The starting design was a 118-residue nanobody (VHH) with no reliable predicted placement on its target, a DUF695 domain-containing protein from Hymenobacter. All structures and outcomes here were computed, and none came from an assay.

Target sequence: MKYICKLFLLLLLPLSSCFWGSEFEEKHITGKYYTSGYEHWQQPMSAVYLYFKETDDEVSEALIPEMLEAVGANERNIVLKGFGENHYYIARIVSDADRNTARKNILGPLDKSTFYQKLRQMNGDTALCFTHHYQML

Starting nanobody: QVQLQESGGGLVQAGGSLRLSCAASGTTLSDNTVGWYRQAPGKEREFVATIWSSGITSYADSVKGRFTISRDNAKNTVYLQMNSLKPEDTAVYYCAVDDFRKKQRLYWGQGTQVTVSS

Structure prediction before any mutation:
């Protein structure tokens, strides 16, 4: 249903229009962790922030006070990159907790070398990596 | 409707200082996450500084110790004090608010030019 309007617009506009499909979307990561931002046709999402929802209907301030350039997750941790050169974060996934607890389990901002050192120590492998990439605008 | 207006940009010599202002209407900056971002010619927009509703602040490494984000709740205004300016700080500076109570969430100002000469 949410793309019915886009289908009608496509009938009236060139098929190669890249500026259509800019919609605010939430994406589930794991547990109570979500990202939100603007979905774009054939482009990365923009203005992406990390959220923790204690309930499905909750609206709240972002867990990290900056937009995300990249995100990855496994069963235990979420890795996050802000747009600053050395703005890396590691969020230990908490279940059955409140947002304050989730925020307190976020390590960062870290510089690049410290981030990859800690990531190696935590996993002993490279399975946890940045899998989603975003743009600022 | 949310409006953000930056001011205070200009031309300054290296080592100088500027104070940017972001005045808001249609949103309460002290209730939300507010940030400064910048975009240099030929580069992507990058994070500079943020202030959470709680007052906690965060800075890009390139500006730590030189830039300070602050706010005046009575004036609904956020500031960026920029000291020890370098030519690499030359950019258009943007204020942004994540108003999580609004459907759109993110709002940007129009930007203000900062030019730091050698």
């Amino acid at each position: 249903m949410k793309y019915i309007c886009k289908l009608f617009l496509l009938l009236l506009l060139p098929l190669s229009s890249c500026f259509w499909g800019s919609e605010f979307e939430e994406k589930h990561i794991t547990g109570k962790y979500y990202t939100s931002g603007y979905e774009h046709w054939q482009q990365p999402m923009s203005a992406v922030y990390l959220y923790f929802k204690e309930t499905d209907d909750e609206v709240s301030e972002a867990l990290i006070p900056e937009m995300l350039e990249a995100v990855g997750a496994n069963e235990r941790n979420i890795v996050l990159k802000g747009f600053g050169e050395n703005h890396y974060y590691i969020a230990r996934i908490v279940s059955d907790a409140d947002r304050n607890t989730a925020r307190k389990n976020i390590l960062g901002p870290l510089d690049k070398s410290t981030f990859y050192q800690k990531l190696r120590q935590m996993n002993g492998d490279t399975a946890l990596c940045f899998t989603h990439h975003y743009q600022m605008l | 409707q949310v409006q953000l207006q930056e001011s205070g940009g200009g031309l300054v010599q290296a080592g100088g200082s500027l104070r940017l202002s972001c005045a808001a209407s249609g949103t309460t900056l002290s209730d939300n996450t507010v940030g400064w971002y910048r975009q240099a010619p030929g580069k992507e927009r990058e994070f500079v500084a943020t202030i959470w509703s709680s007052g906690i602040t965060s800075y890009a490494d390139s500006v730590k110790g030189r830039f300070t984000i602050s706010r005046d709740n009575a004036k609904n205004t956020v500031y960026l004090q920029m000291n020890s300016l370098k030519p690499e700080d030359t950019a258009v500076y943007y204020c942004a608010v994540d108003d999580f109570r609004k459907k759109q969430r993110l709002y940007w100002g129009q930007g203000t030019q900062v030019t730091v000469s050698s």

Numbering runs sequentially along each chain and follows no antibody scheme. Each trial was compared with the parent sequence, meaning the best design up to that point.

Think of trial 1, Thr33Gly in CDR1, as a neutral mutation for predicted binding. It removed a small hydroxyl-bearing side chain, and the glycine made no consistent contact with the target. The parent sequence kept its threonine.

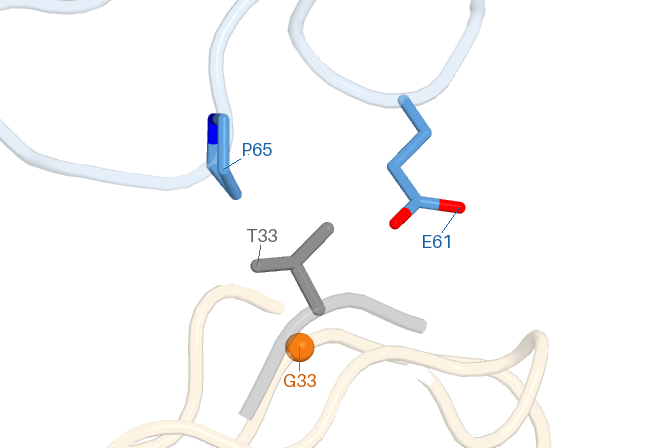
Thr33Gly near target Glu61 and Pro65, with the old side chain in gray, the new one in orange and target residues in blue. Only one of the repeated predictions is pictured each time, with dashes for its possible hydrogen bonds; the description keeps to bonds found in a majority of the models.

Trial 2 was Arg105Ser in CDR3, and the predicted outcome was a loss of affinity. Serine gave up both the reach and the positive charge of arginine, but neither version had a dependable pose to show whether those mattered. The mutation was dropped.

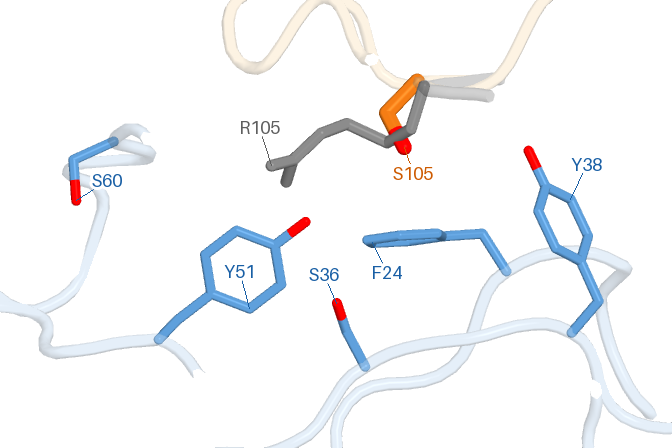
Arg105Ser with target Phe24, Tyr38 and Tyr51.

The Ser53Ile variant of trial 3 was predicted to bind the target worse. A small polar residue in CDR2 became a branched hydrophobic one. With the placement uncertain before and after, no contact could account for the loss, and Ser53 stayed.

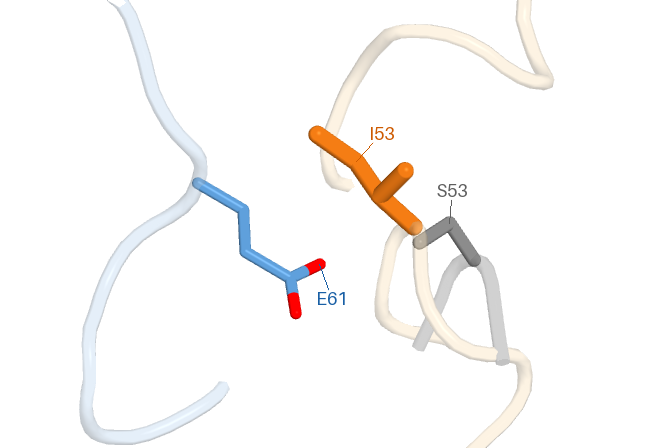
Ser53Ile beside target Glu61.

Trial 4 tested Thr33Ser, and the computed verdict was neutral. This conservative CDR1 swap kept the hydroxyl and removed only a methyl group. The nanobody still found no settled position, and the parent sequence was unchanged.

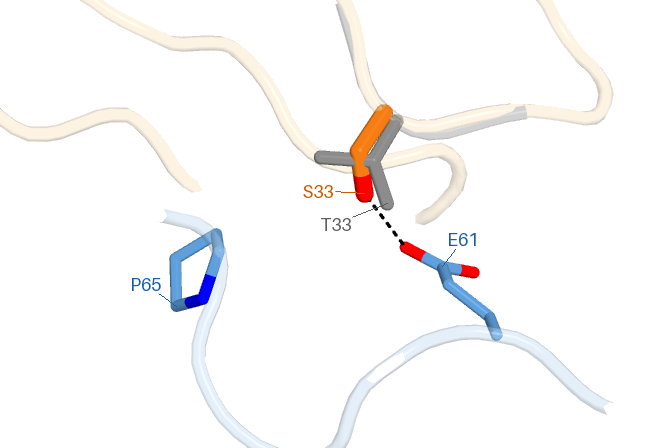
Thr33Ser with target Glu61 and Pro65.

Thr33Tyr, in trial 5, amounted to a downgrade in predicted binding and was discarded. Again there was no trustworthy pose. Since glycine and serine had been tolerated, a reasonable inference is that this position had little room for an aromatic ring.

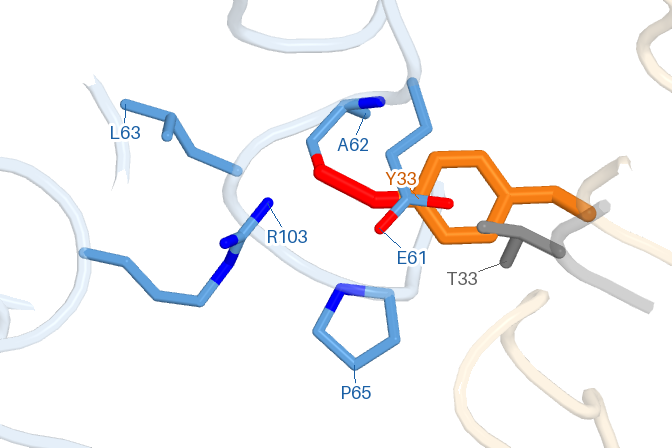
Thr33Tyr among target Glu61, Leu63, Pro65 and Arg103.

For trial 6, Ile56Tyr in CDR2, the prediction was essentially no change in affinity. Exchanging an aliphatic side chain for a phenol ring left the nanobody's placement unresolved, so there were no contacts to compare. The mutation was not carried forward.

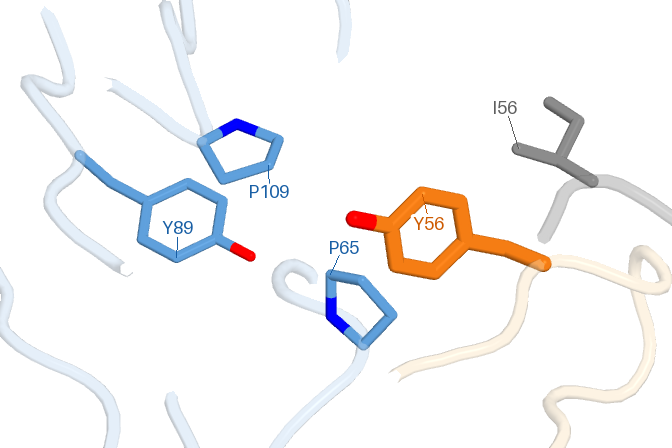
Ile56Tyr with target Pro65, Tyr89 and Pro109.

The Phe100Asp variant of trial 7 was expected to bind less well. Replacing an aromatic ring in CDR3 with a short carboxylate may have removed useful hydrophobic surface, although neither complex was defined well enough to confirm that. Phe100 was retained.

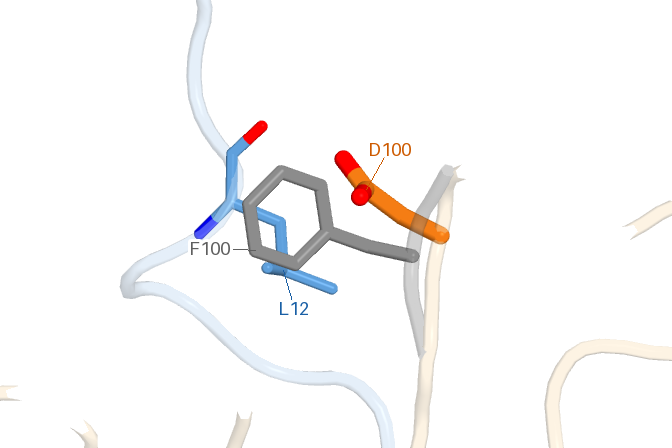
Phe100Asp with target Leu12, the old binder overlaid on the new pose.

Trial 8 tested Tyr59Thr in CDR2, and the computed verdict was a gain. The nanobody now had a pose with readable contacts, yet Thr59 itself had no steady partner on the target, so direct contacts did not explain the improvement. Threonine suits beta strands and might have helped the local backbone, or the tyrosine might have been in the way. This variant became the parent sequence.

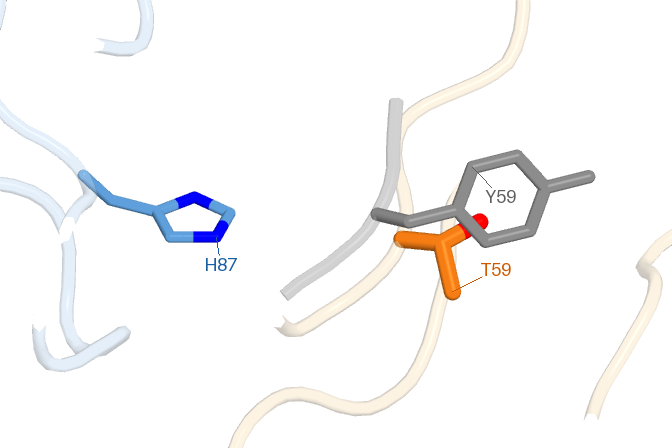
Tyr59Thr near target His87.

Trial 9, Ser53Phe, can be read as a large downgrade in predicted binding. In the parent sequence, Ser53 hydrogen-bonded to target Glu61 through both backbone and side chain, whereas the phenylalanine variant had no reliable pose. Isoleucine had also done worse here, which suggests that this carboxylate favored a small hydrogen-bond donor over hydrophobic bulk. Serine stayed.

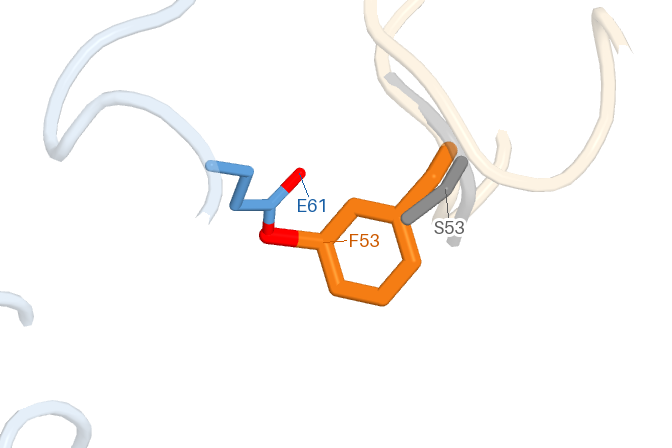
Ser53Phe beside target Glu61.

Trial 10 was Ser58Asn in CDR2, with a predicted loss of affinity. Ser58 had rested against target Pro65, and with asparagine the placement became uncertain. Both residues are polar, so the larger size or different hydrogen-bond geometry of the amide was a plausible cause. The mutation was set aside.

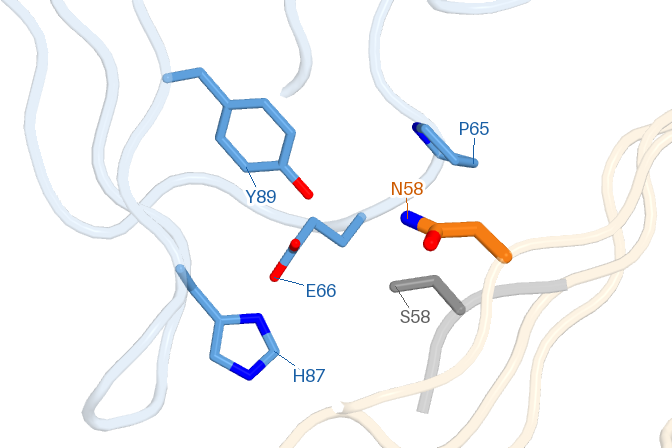
Ser58Asn with target Pro65, Glu66, His87 and Tyr89.

The Arg105Val variant of trial 11 was modelled as a weaker binder. Arg105 had lain against target Phe24 and Tyr51 and hydrogen-bonded to the latter, while valine left the complex without a clear pose. Arginine can cover aromatic rings and donate hydrogen bonds at the end of a long chain. Valine, like serine earlier, probably lacked that reach, and the parent sequence stood.

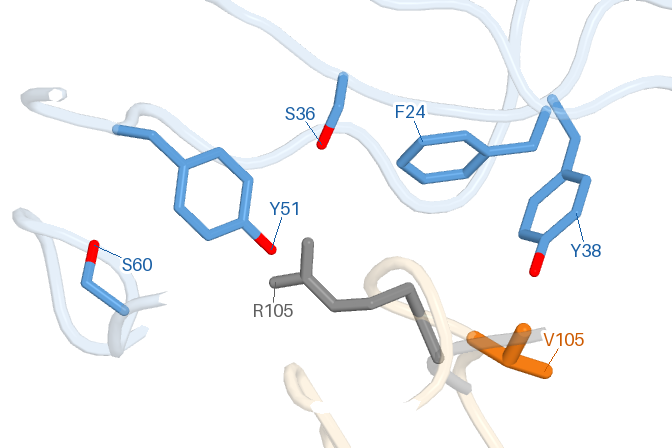
Arg105Val with target Phe24, Tyr38 and Tyr51.

Trial 12 tested Trp52Leu in CDR2, and the computed verdict was a gain. Tryptophan had contacted target Ile64, Pro65 and Arg103. Leucine kept Ile64 and Pro65, gave up Arg103 and picked up Glu61, while binder Leu106 gained packing against target Tyr38. The smaller hydrophobe may have covered the same nonpolar patch while letting the loops settle more comfortably. It joined Tyr59Thr in the parent sequence.

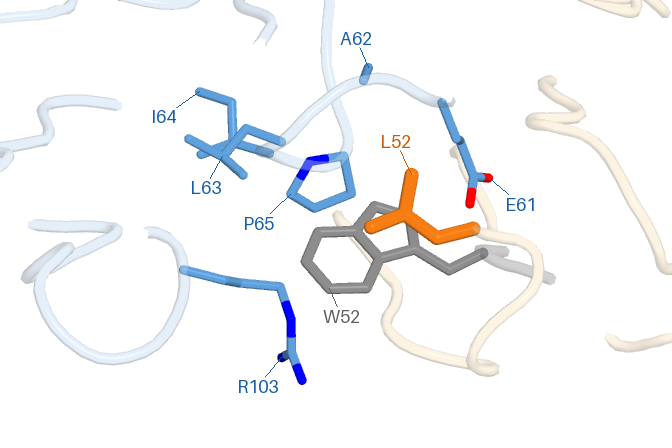
Trp52Leu among target Glu61, Ile64, Pro65 and Arg103.

Think of trial 13, Asp98Thr in CDR3, as a large downgrade in predicted binding. Aspartate had hydrogen-bonded to target Tyr51, and threonine instead leaned on target Tyr49. Binder Thr33 lost its backbone and side-chain hydrogen bonds to target Glu61, and binder Phe100 left target Val59 and met Tyr51.

New contacts appeared too: binder Ser54 hydrogen-bonded to target Glu61, and binder Lys103 touched target Phe24. Changes across all three loops suggested a wider rearrangement, so the loss could not be pinned on one bond. The mutation was rejected.

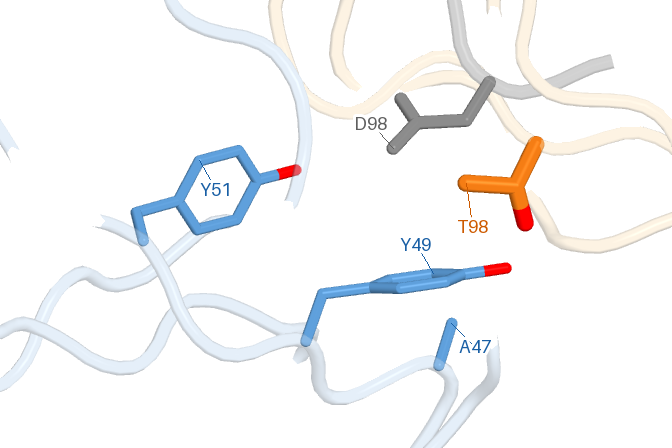
Asp98Thr with target Ala47, Tyr49 and Tyr51.

For trial 14, Ile56Trp in CDR2, the predicted outcome was a large gain of affinity. Isoleucine had only grazed target Pro65 and Arg103. Tryptophan packed against both and also reached target Ile64 and Tyr89, although binder Leu106 lost contact with target Met67.

An indole offers a broad, flat face that suits proline rings, aromatic neighbors and arginine side chains, so it probably filled space that isoleucine had left open. Tyrosine had been neutral here, but in a parent sequence with no settled pose, so the two rings were not compared on equal terms. Ile56Trp was carried forward.

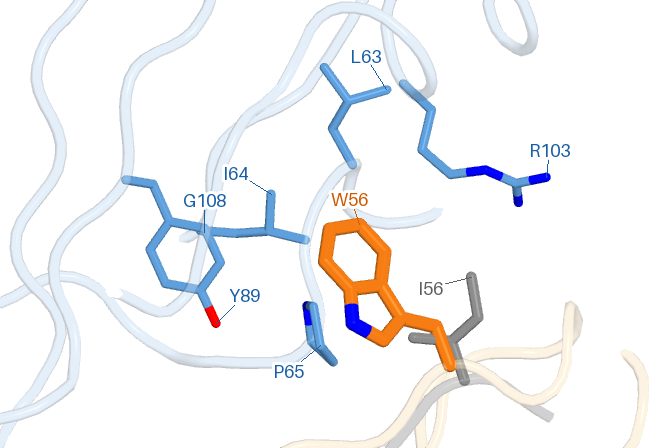
Ile56Trp among target Ile64, Pro65, Tyr89 and Arg103.

The Leu52Tyr variant of trial 15 was predicted to bind far worse. Tyrosine kept leucine's contacts with target Glu61 and Pro65 but lost Ile64. It added packing and a hydrogen bond with target Arg103, plus hydrogen bonds to the backbone of target Ala62 and Leu63. Elsewhere, binder Thr50 bonded to the backbone of target Pro65, binder Leu106 regained target Met67, and binder Arg45 replaced binder Phe47 against target Met136.

However, binder Trp56 lost its packing against target Ile64 and Tyr89. Leucine had now outperformed both tryptophan and tyrosine, suggesting that a large ring crowded this spot and that the extra hydrogen bonds could not repay the lost hydrophobic fit. Leu52 stayed.

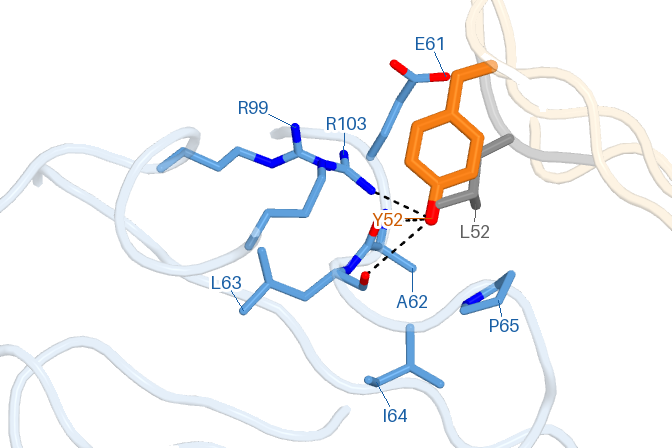
Leu52Tyr with target Glu61 through Pro65 and Arg103.

Trial 16 tested Asp98Val, and the computed verdict was neutral. Valine lost the hydrogen bond to target Tyr51 and only brushed target Tyr49. Binder Arg105 also let go of Tyr51, while binder Gln104 traded its backbone hydrogen bond to target Tyr38 for packing against target Phe24 and Tyr51, which may have compensated.

The aspartate's bond therefore looked dispensable in this setting. The contacts did not clearly explain why the similarly shaped threonine had fared so much worse, though it was tested in an earlier parent sequence. Asp98 was kept.

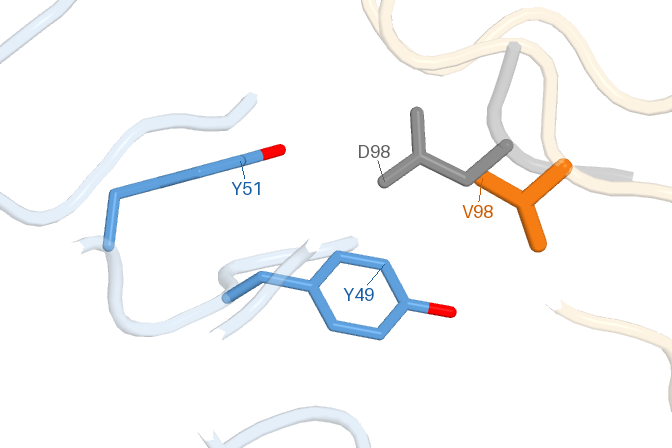
Asp98Val with target Tyr49 and Tyr51.

Ser54Glu in CDR2, trial 17, came out as a neutral mutation for predicted binding. Serine had made only glancing contact with target Arg103. Glutamate packed against it and formed salt bridges with target Arg99 and Arg103, and binder Asp98 gained contact with target Tyr49. The new carboxylate also sat close to target Glu61, so repulsion and the cost of shedding water may have cancelled the benefit. It was not adopted.

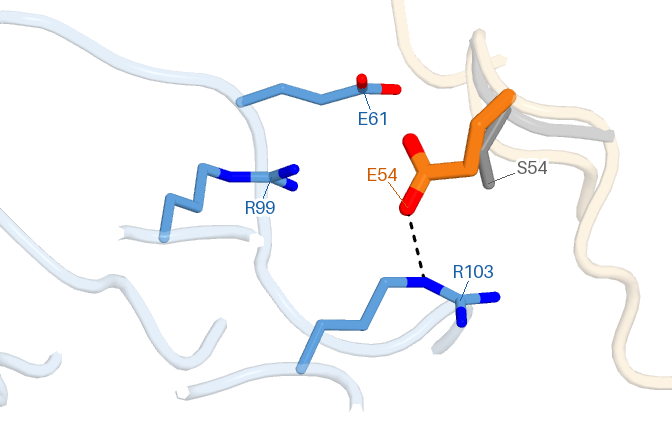
Ser54Glu with target Glu61, Arg99 and Arg103.

Trial 18 was Ser58Gly, and the predicted outcome was a large loss of affinity. In this parent sequence, Ser58 sat against target Pro65 and Glu66 and hydrogen-bonded to Glu66. Glycine scarcely reached Pro65, and neighboring binder Thr59 lost a backbone hydrogen bond to target His87. Together with the asparagine result, this suggested a site sized for a small hydroxyl side chain, with glycine's flexibility perhaps adding to the cost. Ser58 remained.

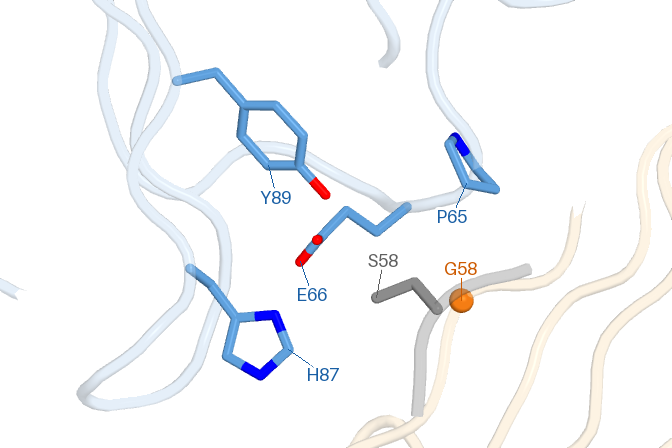
Ser58Gly with target Pro65, Glu66, His87 and Tyr89.

The best design overall was Trp52Leu+Ile56Trp+Tyr59Thr, reached in trial 14. It had a confidently modelled interface and was predicted to bind far better than the starting nanobody.

Final sequence: QVQLQESGGGLVQAGGSLRLSCAASGTTLSDNTVGWYRQAPGKEREFVATILSSGWTSTADSVKGRFTISRDNAKNTVYLQMNSLKPEDTAVYYCAVDDFRKKQRLYWGQGTQVTVSS

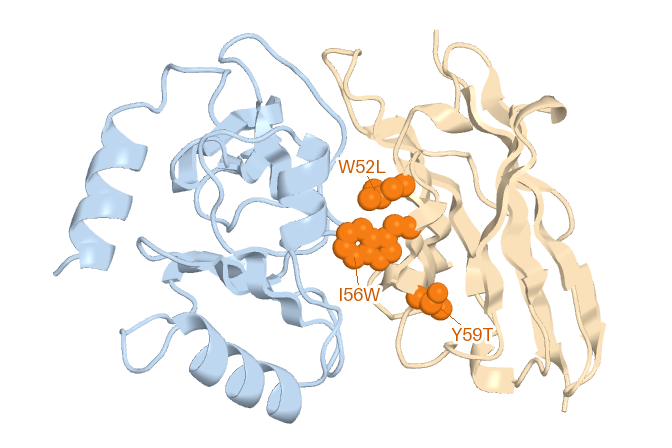
The whole final complex, with the target in pale blue, the binder in pale orange and the side chains that differ from the start as orange spheres.

For this target, the predictions favored a closely fitted CDR2 over the target loop from Glu61 to Glu66. That meant a medium aliphatic side chain at binder position 52, against target Ile64 and Pro65, and a broad indole at 56 that extended the packing to target Tyr89 and Arg103. Serines at binder positions 53 and 58 supplied small hydrogen-bond donors for target Glu61 and Glu66. Threonine was preferred to tyrosine at 59, although its contact in the final complex ran through the backbone.

In CDR3, the predictions favored a long arginine at 105 against target Phe24 and Tyr51, and phenylalanine over aspartate at 100, beside target Val59, Ser60 and Glu61. Binder Gln104 and Leu106 held target Tyr38. In the framework, Tyr37, Arg45, Phe47 and Trp108 together covered target Met136 and Leu137, and binder Asp61 hydrogen-bonded to the target's Glu85 to His87 loop. No mutation tested these Tyr38 partners or framework residues directly.

The changes to avoid, by these predictions, were aromatic rings at binder positions 33 and 52, hydrophobic bulk at 53, glycine or asparagine at 58, threonine at 98 and short side chains at 105. Extra hydrogen bonds or salt bridges were not enough for a predicted gain where they came with disturbed packing or a like charge nearby.